User: What is the target?

Model: It is a helix-turn-helix (HTH) domain-containing protein from Mesorhizobium, possibly just one domain of it.

User: The sequences for this design problem are these.

Target: MATKKQLERQPSYKEQVYEALATRDAYPVDELAGELGVSQATVEVRIEELQRMNVPVFCGNIEGERMYVIPCGPPSLKEFVLSLMD

Starting minibinder, 91 residues: SAREEFKRIGREVLKTLGFSEEDAKETAELILKLEAKKALKIVRFIKGIAKSMENVYGKSPEGRKKAEKALRLAEELEKAAKKVIEEKESQ

Structure prediction before any mutation:
């Protein structure tokens, strides 16, 4: 559990990546990199770190675009599929 | 029927990947409402997710078995999707 002073510090890039991923159903890697102001390669390194910690961040492709998903988060795969229905 | 087979397999693969029972059931049903090309793209997306499961859980024998199950089910799901599409196009 973080102390009061630690709570006032900026989150690490790894924490920022996780927090961003938890807000969406499926997250395109280029949009995630843009939101965080870093390269796609940096995002992917941080995701690999999360995966090594057994955080369930999975990667899929749709139309050649890599997208990341966390299945246990509040956003649901259902909502992503609904967004593809015109 | 091919549609019921798709829904059964879809629920099972999504549950194996860690989605809730409700999300898995609803998502499998929604995929069948997509146009055929979009439905196949989502099924292939799920297959990619199943392939990536090894990176998360592949360190233990239990995790590797789960990842292998997910990938096998995702391949079966793609076959089931193609059957649904073929039946629809033959009408």

Where is the site?

Model: It spans the target's strands around Phe58, Cys59 and Val69, a loop carrying Pro71, Ser76 and Leu77, and the helix and tail from Lys78 to Asp86. All structures and binding outcomes here are computational estimates, not measurements.

User: The first round edits the binder with Phe19→Leu. What happens?

Model: Predicted affinity rises, and this becomes the working design. In a binder loop, Phe19 lies against target Pro71 and Leu77, while leucine reaches only Pro71. Elsewhere, binder Asp23 gains a salt bridge to target Lys78, and binder Lys33 and Leu34 gain contacts, which may outweigh those lost around target Ser76 and Leu77.

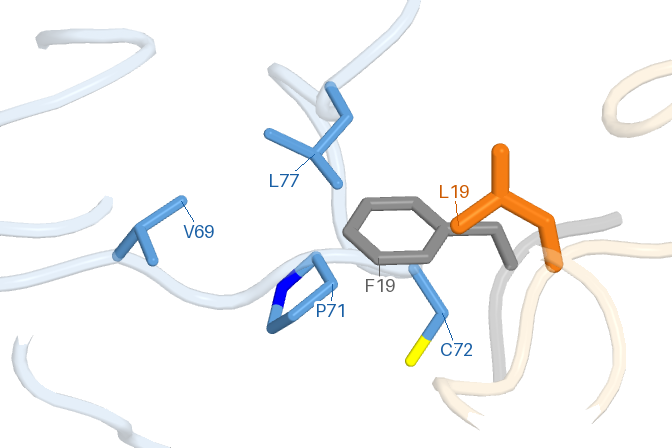
Phe19→Leu near target Pro71 and Leu77, with the old side chain gray, the new one orange and target residues blue. Here and below, any dashes link polar atoms that lie close in one sampled model; the discussion ignores those that don't recur across predictions.

User: What about Ile49→Met + Ser52→Asp + Val56→Ile?

Model: The modelled interaction gets weaker, so the edits are dropped. The original residues line the binder's third helix and all meet target Phe58 or Cys59. The variant has no reliable placement, and no single edit can be blamed.

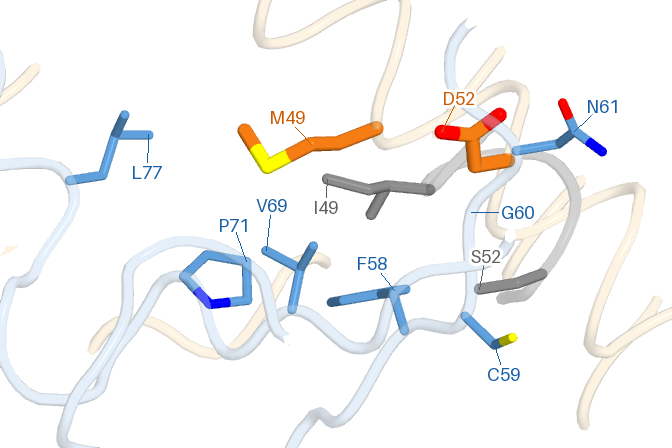
Ile49→Met + Ser52→Asp near target Phe58, Cys59 and Val69.

User: And Leu34→Gln?

Model: Predicted affinity falls sharply. From its loop, binder Leu34 rests on target Leu84 and Met85. Glutamine leaves the complex uncertain, plausibly because a polar amide suits that greasy patch poorly. Leucine stays.

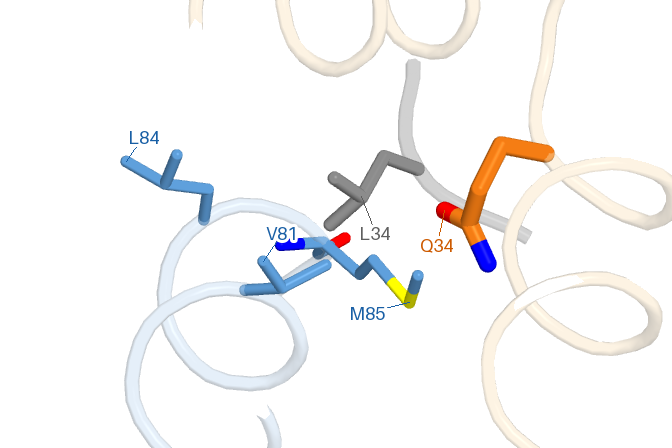
Leu34→Gln near target Val81, Leu84 and Met85.

User: How does Tyr57→Phe fare?

Model: It is expected to be a weaker binder and is not kept. Either ring on the third helix touches target Phe58, though binder Ser52 loses some packing against target Cys59. The contacts don't explain why removing the hydroxyl matters.

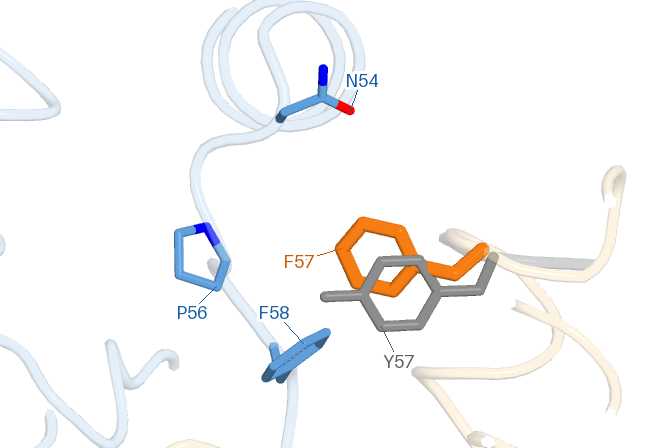
Tyr57→Phe near target Asn54, Pro56 and Phe58.

User: What does Leu19→Ile do?

Model: The modelled interaction gets much weaker, so Leu19 remains. Its contact with target Pro71 gives way to an unresolved binding arrangement. Isoleucine branches closer to the backbone than leucine or phenylalanine, which may fit this loop badly.

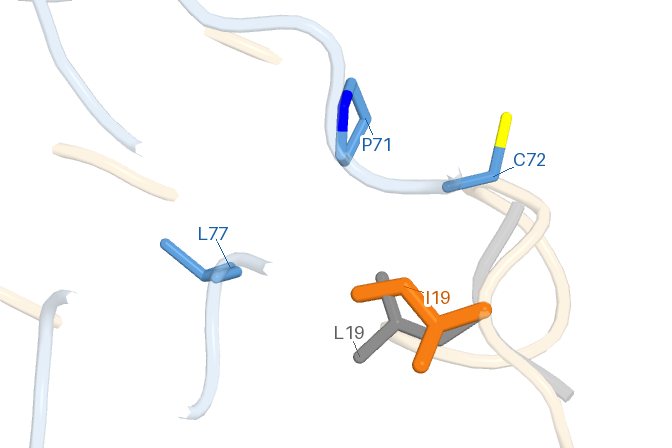
Leu19→Ile near target Pro71, Cys72 and Leu77.

User: And Ser52→Val?

Model: Predicted affinity falls steeply, and the edit is discarded. Binder Ser52 sits against target Cys59 and hydrogen-bonds to its backbone. Valine has no hydroxyl for that bond, which may be why no dependable complex emerges.

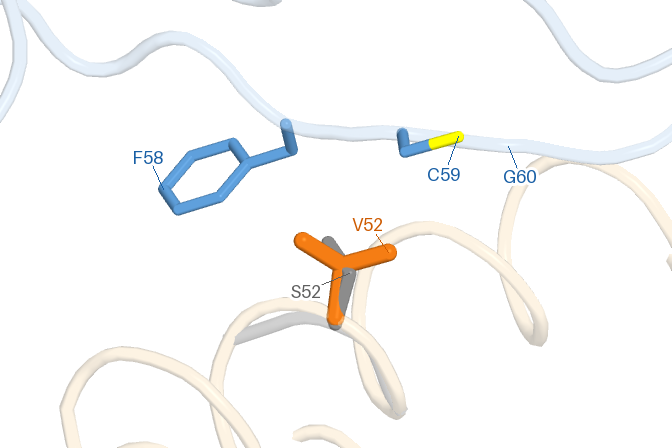
Ser52→Val overlaid on the earlier design's pose, near target Phe58, Cys59 and Gly60.

User: What comes of Ile49→Leu?

Model: The modelled interaction gets stronger, and Leu49 joins the working design. It keeps isoleucine's contacts with target Phe58, Val69 and Leu77 and adds Cys59. Binder Leu17 also reaches target Phe58 and Pro71, and binder Val56 reaches target Asn54. Leucine's shape seems to seat the helix better against the strands.

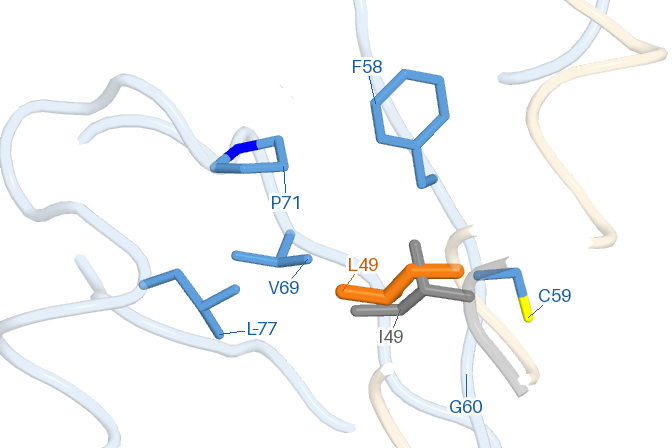
Ile49→Leu near target Phe58, Cys59, Val69 and Leu77.

User: How about Leu17→Glu + Leu19→Ile + Ile46→Glu?

Model: This is expected to be a far weaker binder, and it is set aside. The original residues face target Phe58, Pro71 and, marginally, Leu77; the variant cannot be placed with confidence. Charges probably suit this nonpolar surface poorly, but Ile19 has already lowered predicted affinity alone, so the glutamates' share is unknown.

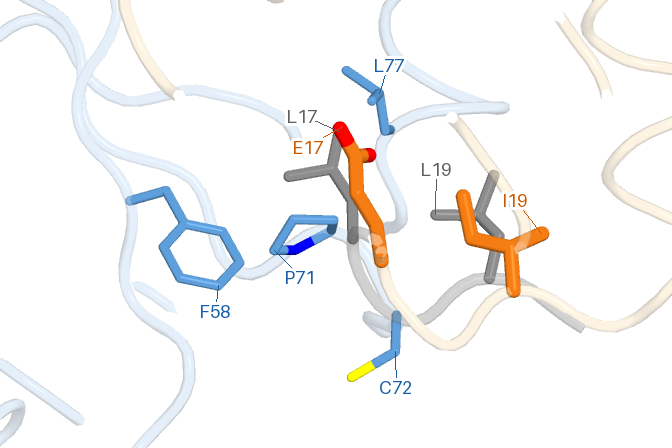
Leu17→Glu + Leu19→Ile overlaid on the earlier design's pose, near target Phe58 and Pro71.

User: What happens with Ser52→Ala?

Model: Predicted affinity falls a long way, so serine stays. It now touches target Phe58 as well as bonding to Cys59, whereas alanine yields no trustworthy pose. Alanine is small, so the missing hydroxyl is a likelier cause than crowding.

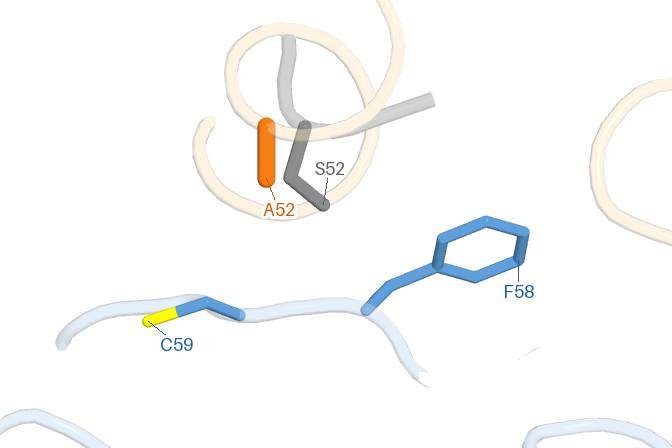
Ser52→Ala overlaid on the earlier design's pose, near target Phe58 and Cys59.

User: And Ser52→Val with Leu49 in place?

Model: Again the modelled interaction gets much weaker, and valine is rejected. The complex is uncertain, as before. Binder Leu49 apparently cannot compensate for losing serine's bond to target Cys59.

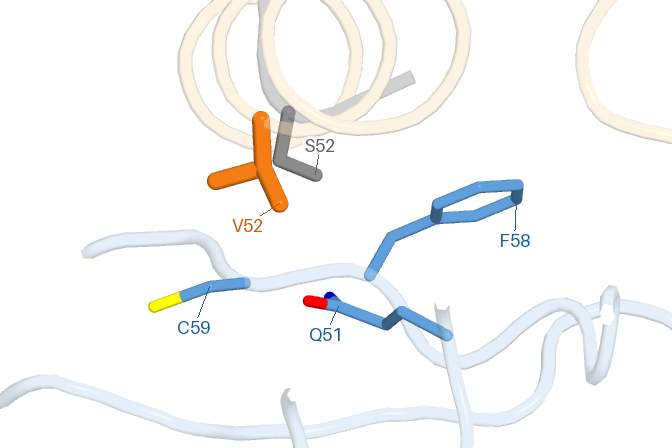
Ser52→Val overlaid on the earlier design's pose, near target Gln51, Phe58 and Cys59.

User: What about Glu26→Gln + Ser52→Leu + Lys59→Arg?

Model: Predicted affinity falls heavily, and none is kept. Binder Glu26 forms a salt bridge with target Lys78, and binder Lys59 hydrogen-bonds to target Asn54 and the Arg52 backbone. The variant lacks a credible pose. Losing the binder's Ser52 could be enough, though these edits aren't separated.

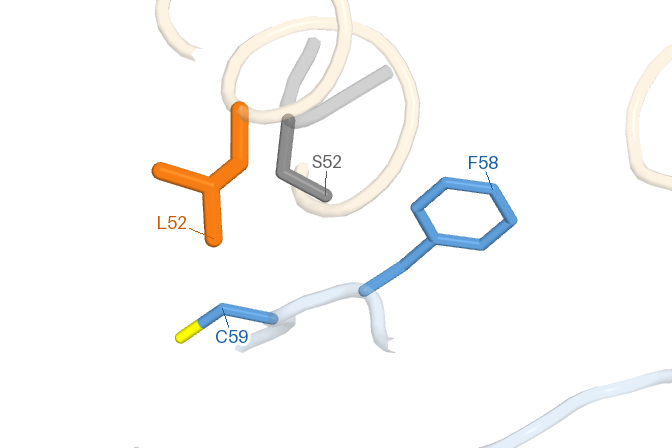
Ser52→Leu overlaid on the earlier design's pose, near target Phe58 and Cys59.

User: How does Asp23→Asn do?

Model: Predicted affinity is essentially unchanged, and the working design keeps Asp23. On the second helix, asparagine gives up the salt bridge to target Lys78 and only grazes it and Ser76. Binder Lys59 also loses its hydrogen bonds. These interactions seem dispensable here.

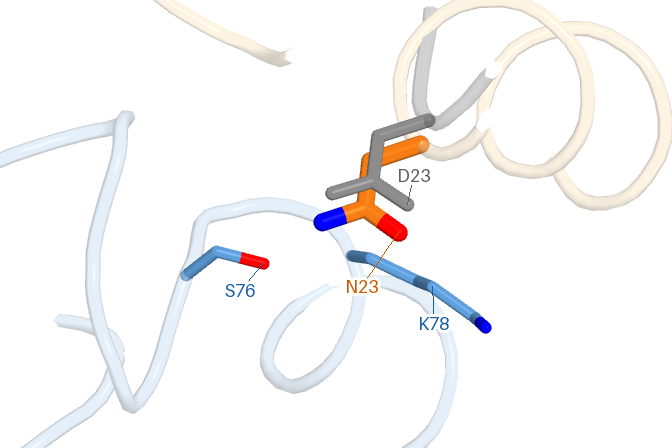
Asp23→Asn near target Ser76 and Lys78.

User: And Leu30→Glu?

Model: The modelled interaction gets weaker, so Leu30 is retained. From the second helix it covers target Lys78, Leu82 and Met85, while glutamate touches only Leu82. Despite the nearby lysine, nonpolar coverage appears more useful here than negative charge.

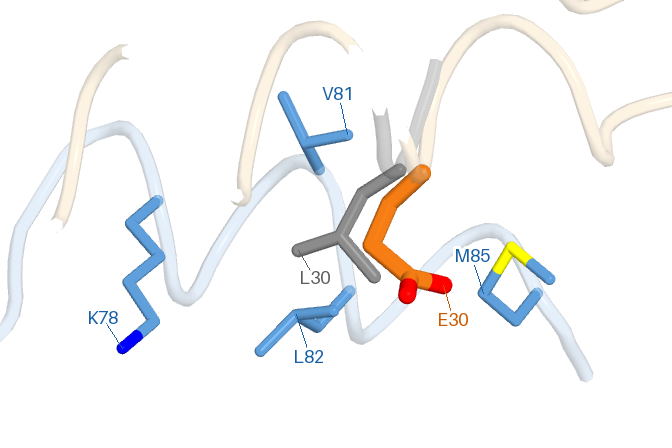
Leu30→Glu near target Lys78, Leu82 and Met85.

User: What does Thr27→Val + Leu49→Val + Val56→Ile give?

Model: A much weaker binder is expected, and the set is dropped. Binder Thr27 meets target Val81, while binder Leu49 and Val56 share target Phe58. No convincing complex forms. Shortening Leu49 may loosen the strand contacts, but the other edits could contribute.

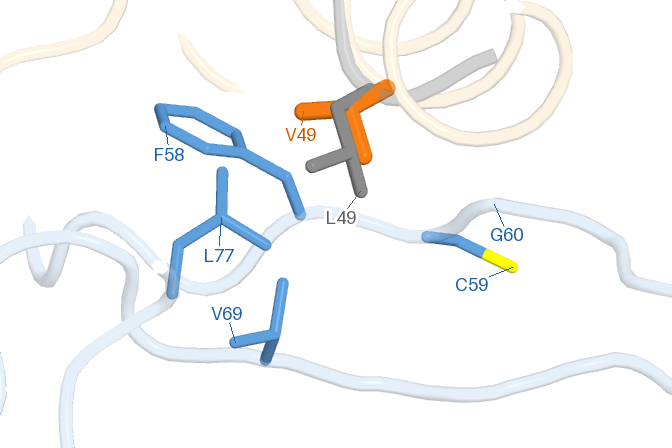
Leu49→Val overlaid on the earlier design's pose, near target Phe58, Cys59 and Val69.

User: What about Leu19→Phe + Asp23→Asn + Glu35→Ser?

Model: Predicted affinity rises, and all three enter the working design. Phe19 extends beyond target Pro71 to Ser76 and Leu77. Asn23 trades target Lys78 for Ser76, and loop position 35 has no consistent target contact either way. Binder Leu34 and Ile42 gain target Val81, while a few contacts elsewhere disappear. This round cannot apportion the credit.

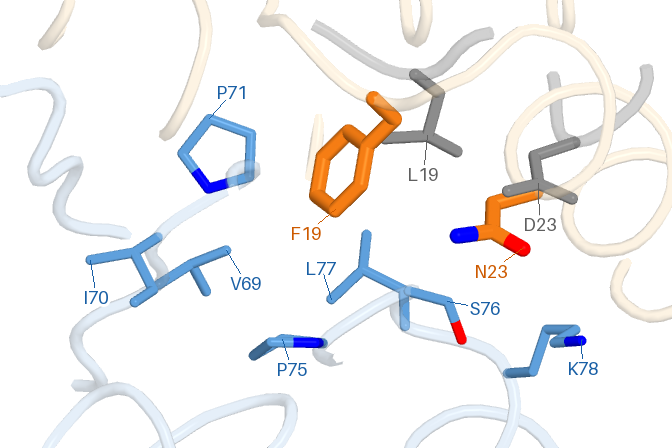
Leu19→Phe + Asp23→Asn near target Pro71, Ser76, Leu77 and Lys78.

User: And Leu30→Ile + Leu49→Val + Asn55→His?

Model: The modelled interaction gets far weaker, so these are not carried forward. Ile30 swaps target Met85 for Val81, Val49 loses target Cys59, and His55 merely brushes target Gln51, as asparagine does. Binder Leu17 also leaves target Phe58. Looser strand packing is plausible, but Val49 is not tested alone.

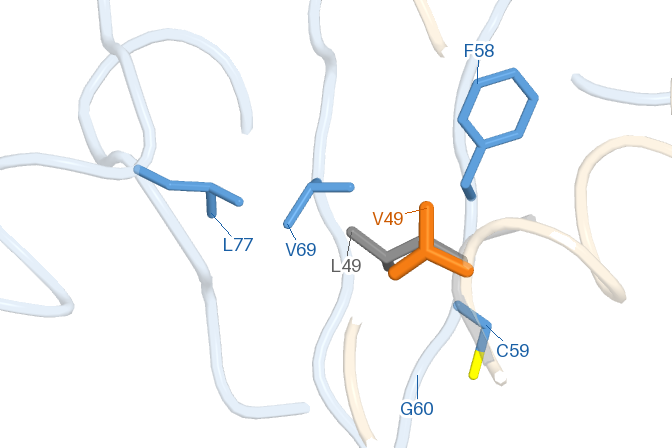
Leu49→Val near target Phe58, Cys59 and Val69.

User: How does Phe45→Val fare?

Model: Predicted affinity falls sharply, and Phe45 stays. This third-helix ring nestles among target Gly60, Asn61, Ile62, Met67, Val69 and Phe80. With valine the pose is uncertain, probably because it is too small to fill that space.

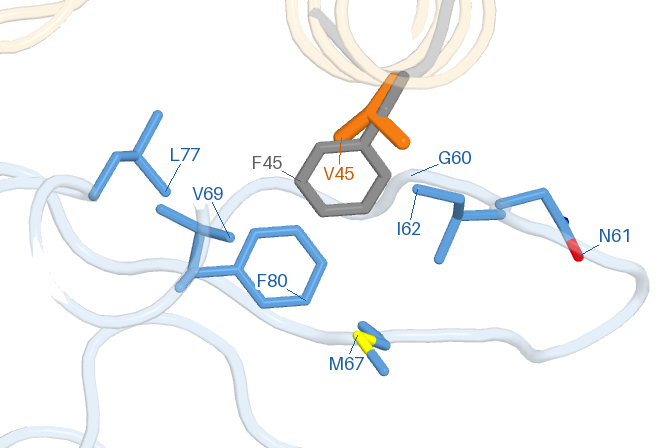
Phe45→Val overlaid on the earlier design's pose, near target Ile62, Met67, Val69 and Phe80.

User: What does Phe19→Leu do in this working design?

Model: It is expected to be a much weaker binder, so Phe19 is kept. Leucine holds target Pro71 but loses Ser76 and Leu77. Binder Asn23 loses target Ser76, and binder Leu34 and Ile42 lose target Val81. This reverses the first round's result, so the preference depends on context. Perhaps leucine benefits from Asp23's salt bridge, which asparagine cannot form.

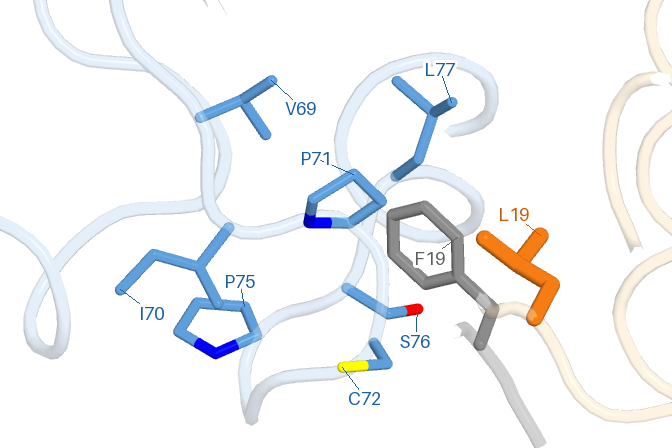
Phe19→Leu near target Pro71, Ser76 and Leu77.

User: Which design is best overall?

Model: The one carrying Asp23→Asn + Glu35→Ser + Ile49→Leu, with Phe19 as at the start. Its predicted affinity is far above the starting design's, and its interface is confidently modelled.

Final sequence: SAREEFKRIGREVLKTLGFSEENAKETAELILKLSAKKALKIVRFIKGLAKSMENVYGKSPEGRKKAEKALRLAEELEKAAKKVIEEKESQ

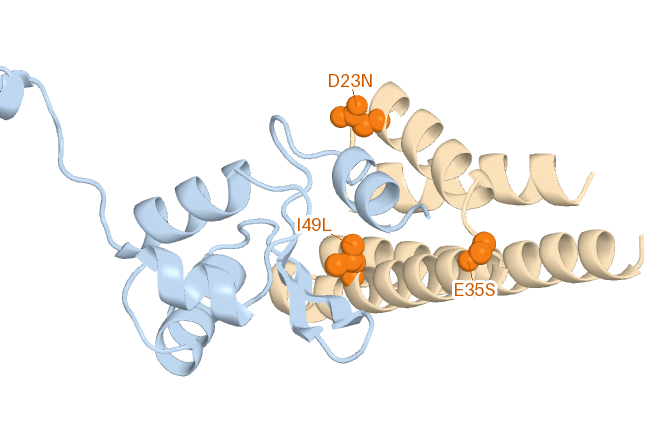
The final complex, with the target pale blue, the binder pale orange and side chains that differ from the start as orange spheres.

User: So what does this target want from a binder?

Model: The predictions favor broad nonpolar packing with one well-placed hydroxyl. Along the target's strands, that means a large ring at binder position 45, leucine at 49, serine at 52 to bond with the target's Cys59 backbone, and tyrosine at 57. Binder Leu30 and Leu34 cover the target's helix and Met85. Against the target's Pro71 loop, phenylalanine is preferred at binder position 19 when Asn23 and Ser35 are present.

Binder Glu26, Lys38 and Lys41 form modelled salt bridges to target Lys78, Asp86 and Glu63, though none is tested alone. The predictions argue against replacing Ser52, shrinking Phe45, isoleucine at 19 and polar side chains at 30 or 34, and less conclusively against valine at 49.